User: How does a small binder grip a site where hydrophobic side chains lie among glutamates, histidines and an arginine-bearing loop? The target is a bacterial sensory transduction regulator from Selenomonadaceae, and the design is a 66-residue minibinder.

Target: MGLFDGFRGDEDPQATSIHSAIKAELDKHEWNYEESEGREEGQEGTYFYMRNELENDAPVTVVIAIREHADADGFIKIKIYDIAYLPEDGDRAALLTKINEWNAGFRYVKFCLDRDQDVVADIDLPLDLHKGVFRPENVMSMMALGMHIVENVFDDLMELCVRGHKSRPQES

Starting binder: DDDDDDDRRRRPRIFFLIMGLRLEGSDMDEDELNQYILNVLISNYGMSEEEAEEALQEFKEEEEEN

Model: It has to cover the nonpolar surface while leaving nearby polar groups with partners or access to water. All structures and outcomes here are predictions, with no measurements behind them. Each variant is built on the incumbent, the best design so far, and compared with it.

User: What does F16Y do in the binder's first helix?

Model: Phe16 rests against target His29, Glu137, Met140 and Ser141. The replacement is predicted to be harmless but no improvement, so it is not kept. Tyrosine retains those contacts and hydrogen bonds to target Glu25 and His29, while binder Leu23 loses its backbone hydrogen bond to target Arg107. Gains and losses may cancel.

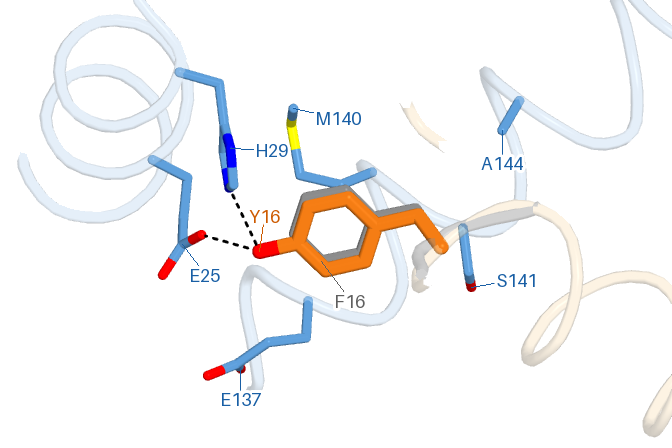
F16Y, with the old side chain gray, the new one orange and target residues, including Glu25, His29 and Met140, blue. Here and below, any dashes link polar atoms that lie close in one sampled model; the description keeps to bonds found in a majority of the models.

User: And L17K, next door?

Model: Leu17 lies against target Ala144 and His148. With lysine, the modelled interaction gets weaker. Lys17 forms salt bridges with target Glu55 and Glu151 and a hydrogen bond to His148, but the pose shifts, moving binder Phe16 off target His29 and Glu137 and onto Trp31, Met143 and Ala144. The new charge pairs apparently do not repay the disturbed packing.

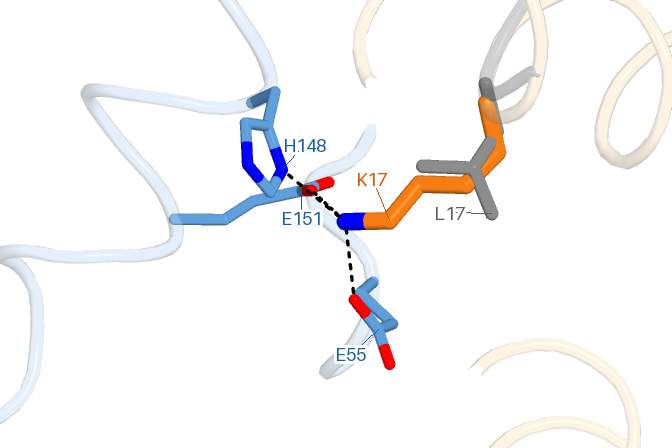
L17K near target Glu55, His148 and Glu151, with the old binder laid onto the new pose.

User: What about E24D?

Model: Glu24, at the end of the first helix, touches target Phe106, Arg107 and Leu145, and hydrogen bonds to Arg107 through both backbone and side chain. This variant comes out behind in the prediction. Aspartate keeps only the backbone bond and the Leu145 contact. One methylene shorter, it probably cannot lie along the target loop and reach its backbone.

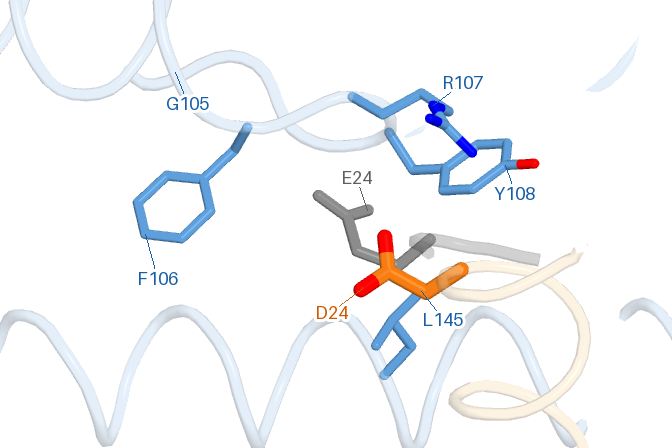
E24D beside target Phe106, Arg107 and Leu145.

User: How does G25Y fare?

Model: Gly25, in the loop after that helix, has no steady target contact. The variant is predicted to bind more tightly and becomes the incumbent. Tyrosine only grazes target Phe106 and Arg107, so the contacts do not really explain the gain. Replacing a flexible glycine might steady the binder's loop.

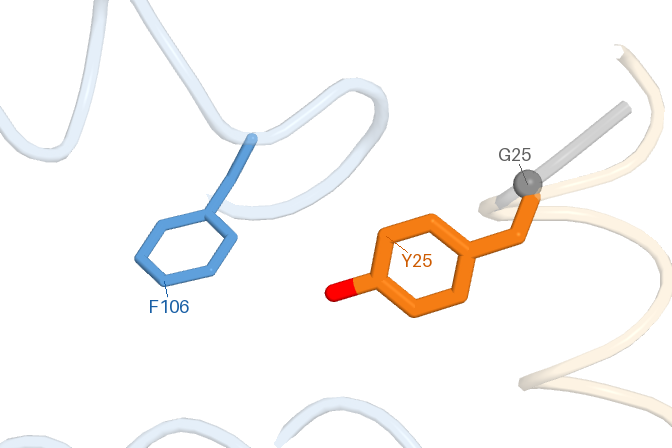
G25Y beside target Phe106.

User: What happens with L17I?

Model: Leu17 still sits on target Ala144 and His148. Its isomer is predicted to be harmful. Isoleucine touches the same residues, so the cause is not evident, though branching next to the backbone may suit this helical position less well.

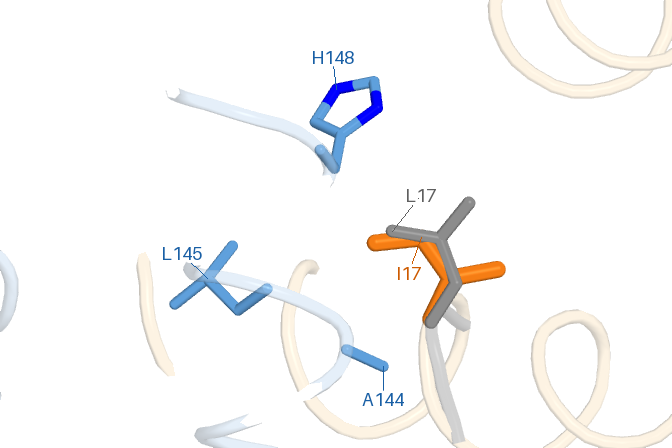
L17I with target Ala144, Leu145 and His148.

User: And L17Y?

Model: This puts a ring where leucine meets target Ala144 and His148. The prediction is about level, and leucine stays. Tyrosine keeps both contacts. Elsewhere, binder Arg9 gains target His29 and Trp31, binder Arg10 trades target Glu55 for the Arg51 backbone, and binder Pro12 leaves target His29. There seems to be room for a ring, without net benefit.

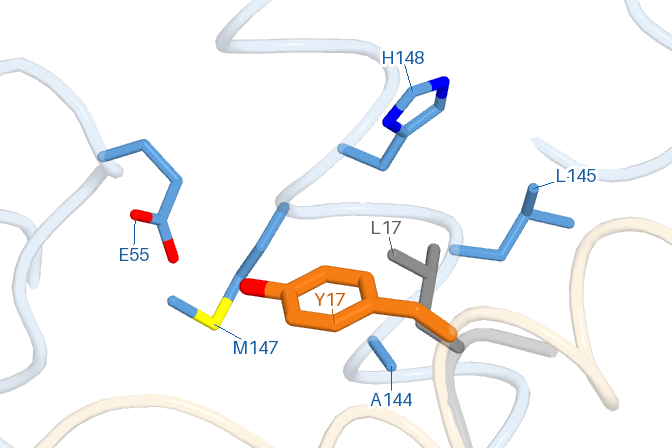
L17Y among target Glu55, Ala144, Met147 and His148.

User: What does F16L do?

Model: The Phe16 ring spans target His29, Glu137, Met140 and Ser141. With leucine, the design is predicted to bind more weakly. The Glu137 contact disappears while the others remain, suggesting that a smaller aliphatic side chain covers this patch less well than an aromatic one.

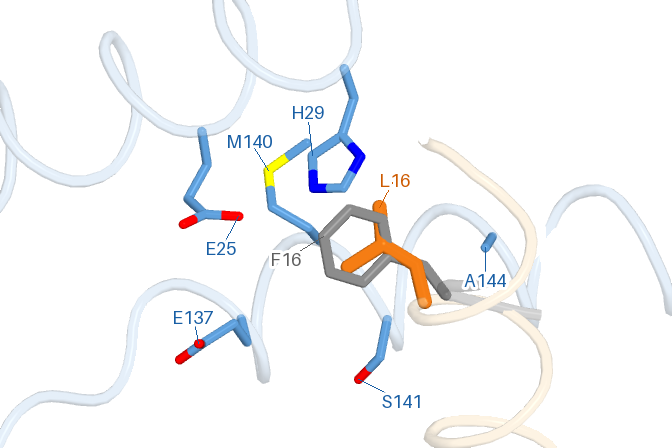
F16L facing target His29, Glu137, Met140 and Ser141.

User: How about R10M, earlier in that helix?

Model: Arg10 forms a salt bridge with target Glu55. The modelled interaction is essentially unchanged, and the incumbent stands. Methionine finds no lasting partner, so the bridge seems to add little, as is common for charge pairs exposed to water.

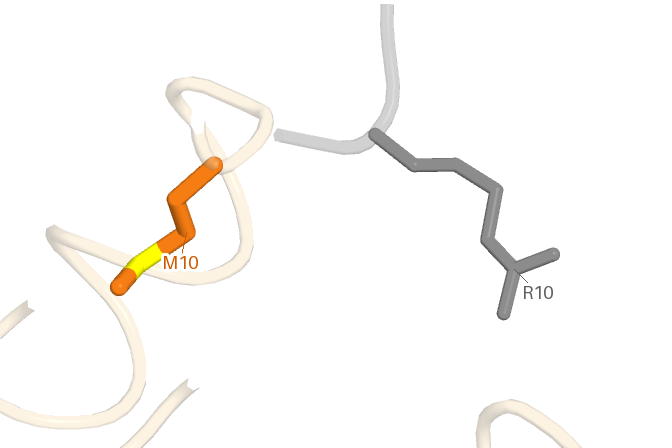
R10M, with the old binder laid onto the new pose and no target residue close enough to draw.

User: What about G20N?

Model: Gly20, in the first helix, lightly brushes target Ser141, Met142 and Leu145. The variant comes out far behind in the prediction. No reliable bound arrangement emerges, so there are no new contacts to interpret. Glycine probably lets the helix approach more closely than an asparagine side chain allows.

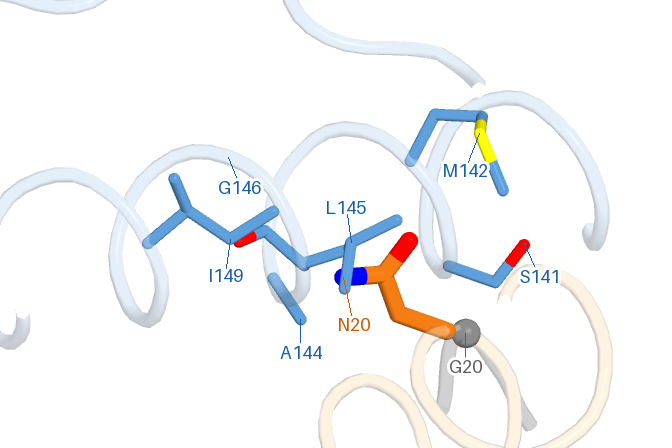
G20N laid onto the earlier design's pose, near target Ser141, Met142 and Leu145.

User: And N44Q, in the second helix?

Model: Asn44 hydrogen bonds to target Asn152. The modelled interaction gets stronger, and the replacement is carried forward. Glutamine bonds to the same partner, while binder Phe16 loses touch with target Ser141. The longer arm may position its amide better, but the contacts alone do not show why it helps.

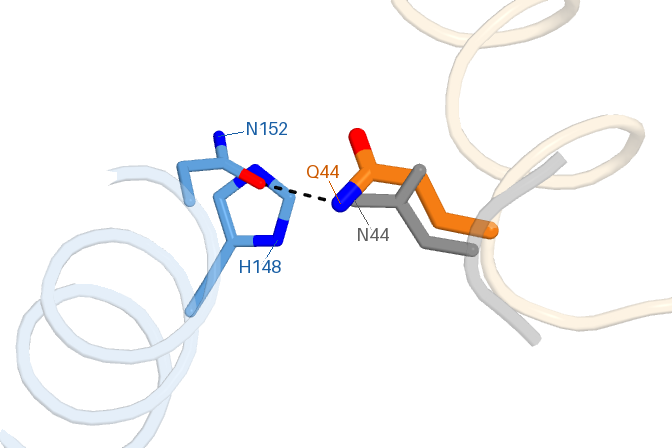
N44Q with target His148 and Asn152.

User: What does F16W/D27H give?

Model: Phe16 now touches target His29, Glu137 and Met140, and Asp27, in the binder's loop, forms a salt bridge with target Arg107. Together the replacements are predicted to be harmless, with no gain, and neither is kept. Tryptophan leaves Glu137 but adds target Glu25, Trp31 and Met143, while histidine hydrogen bonds to Arg107. Broader packing could offset the lost charge pair, or both changes could be neutral.

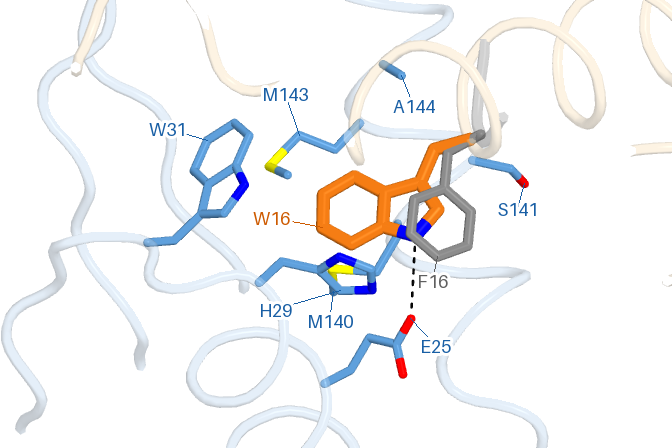
F16W among target Glu25, His29, Trp31, Met140 and Met143.

User: And R13F/E62H?

Model: Arg13, in the first helix, leans on target Trp31, while Glu62, in the third, has no steady target partner. The pair comes out ahead in the prediction, and both join the incumbent. Phe13 settles on target Ala144 and Met147, and His62 makes no lasting contact. Binder Arg8 gains a salt bridge with target Glu30, and binder Arg9 engages the Glu30 backbone and target Trp31. Added nonpolar packing is a plausible cause, but neither replacement is tested alone.

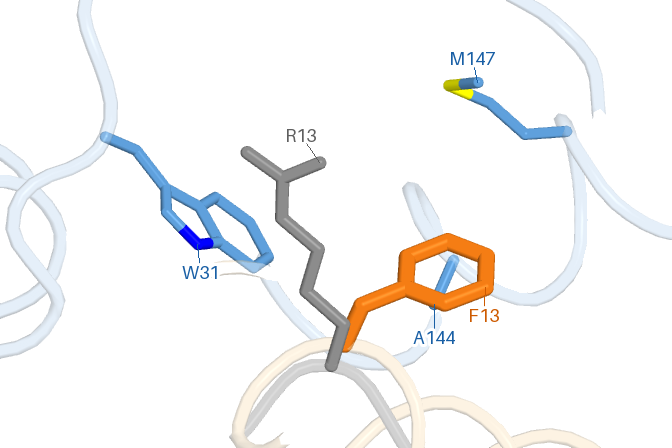
R13F with target Trp31, Ala144 and Met147.

User: How does D5K/M19R compare?

Model: Both lie in the first helix, where Asp5 has no stable target contact and Met19 rests on target Glu137 and Ser141. Predicted binding hardly moves, so the incumbent stays. Lys5 also lacks a partner. Arg19 hydrogen bonds to target Asn138, Ser141 and the Glu137 backbone, but approaches target Arg135. Repulsion between the positive charges may offset the new bonds.

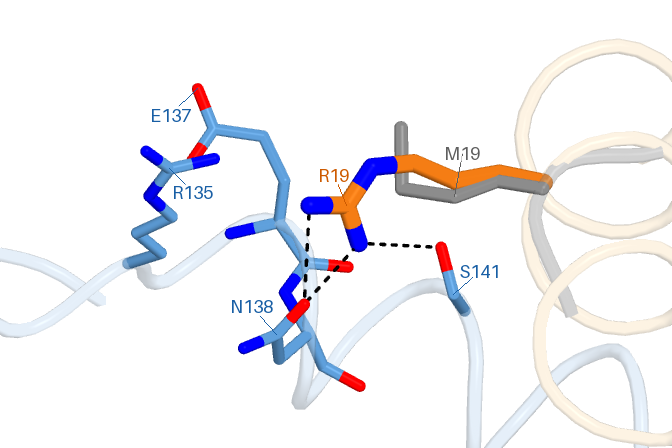
M19R near target Arg135, Glu137, Asn138 and Ser141.

User: What about P12A/F13I?

Model: Pro12 touches target His29, and Phe13 covers target Ala144 and Met147. The variant roughly ties in the prediction and is not adopted. Alanine keeps His29 and adds target Phe7, while isoleucine moves to target Trp31. Binder Tyr45 loses a hydrogen bond to target His148, and binder Asp5 nears the like-charged target Glu30. This stretch apparently has more than one workable way to pack.

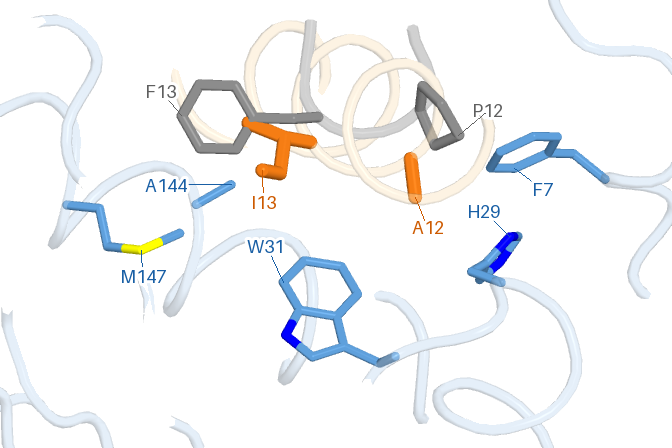
P12A/F13I with target Phe7, His29, Trp31, Ala144 and Met147.

User: And R10K?

Model: Arg10 pairs with target Glu55. Lysine is predicted to be harmless without helping, so arginine remains. Despite keeping the charge, lysine makes no persistent contact, again suggesting that this bridge is dispensable.

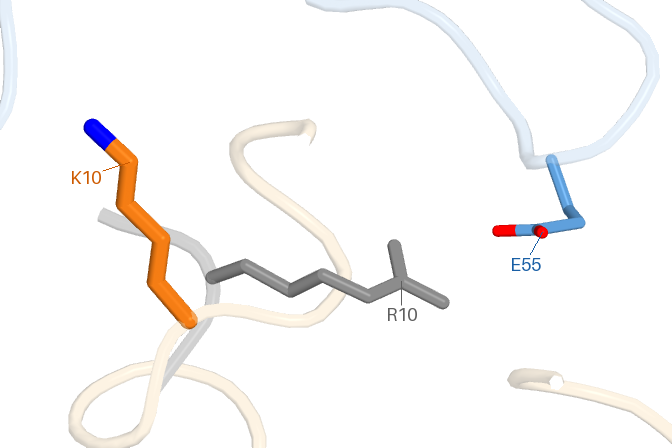
R10K with target Glu55.

User: What does M19H/E24L do?

Model: Met19 contacts target Glu137 and Ser141, while Glu24 lies along target Phe106, Arg107 and Leu145 and hydrogen bonds to Arg107. The modelled interaction gets weaker. Histidine hydrogen bonds to Ser141 but loses Glu137, and leucine gives up Phe106 and the hydrogen bonds to Arg107. A looser hold on the target loop would agree with E24D, though the histidine may share the blame.

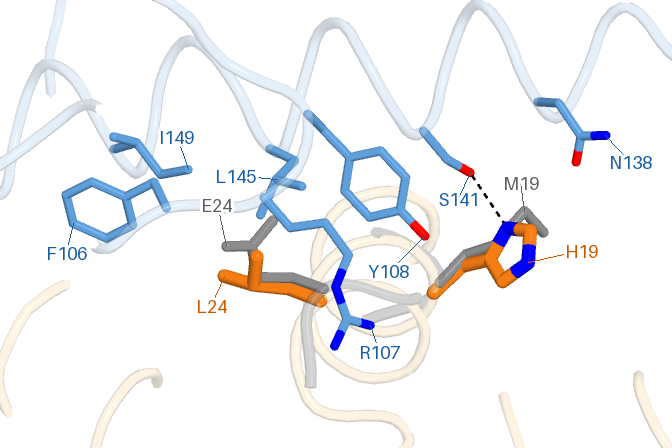
M19H/E24L near target Phe106, Arg107, Ser141 and Leu145.

User: How about G20H?

Model: Gly20 just skims target Ser141, Met142 and Leu145. With histidine, the design is predicted to bind far more weakly. It cannot be placed on the target with confidence and, as with asparagine, lack of space is the likely reason.

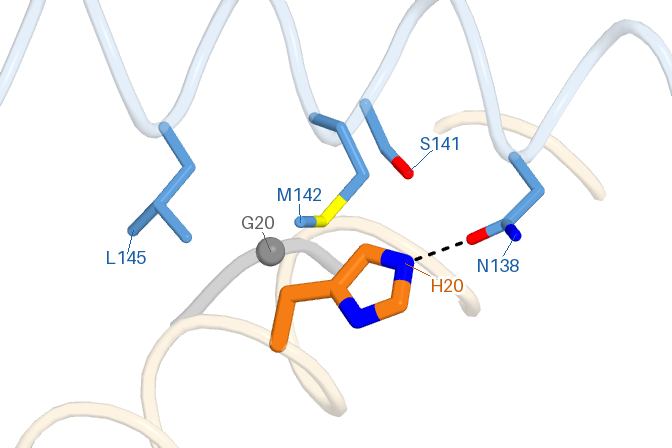
G20H laid onto the earlier design's pose, near target Asn138, Ser141, Met142 and Leu145.

User: Which design is best overall?

Model: The one carrying R13F/G25Y/N44Q/E62H. It comes out far ahead of the start in the prediction, with a confidently modelled interface.

Final binder: DDDDDDDRRRRPFIFFLIMGLRLEYSDMDEDELNQYILNVLISQYGMSEEEAEEALQEFKEHEEEN

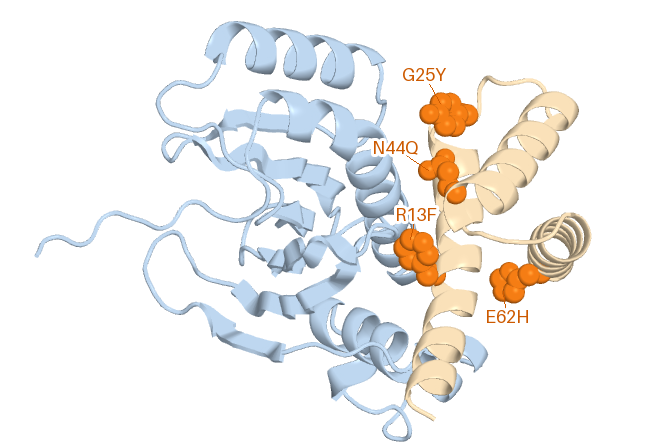
The final complex, with the target pale blue, the binder pale orange and side chains that differ from the start as orange spheres.

User: What does this target want from a binder?

Model: The predictions favor a first helix lying close against the target's Glu137 to His148 stretch. On the binder, that means glycine at 20, an aromatic ring at 16 and leucine at 17, where tyrosine is also tolerated. Binder Leu23 and Glu24 hold the target's Arg107 loop, with glutamate apparently supplying both reach and hydrogen bonding. Tyrosine is favored at binder position 25, and glutamine at 44, facing target Asn152. Binder Phe13 is favored together with His62, although isoleucine at 13 does about as well alongside alanine at 12.

Above all, the predictions argue against adding bulk at binder position 20. They also disfavor lysine or isoleucine at 17, leucine at 16 and a shorter acid at 24. Binder position 10 is forgiving, and extra hydrogen bonds or salt bridges do not by themselves improve predicted binding: close fit appears to matter more.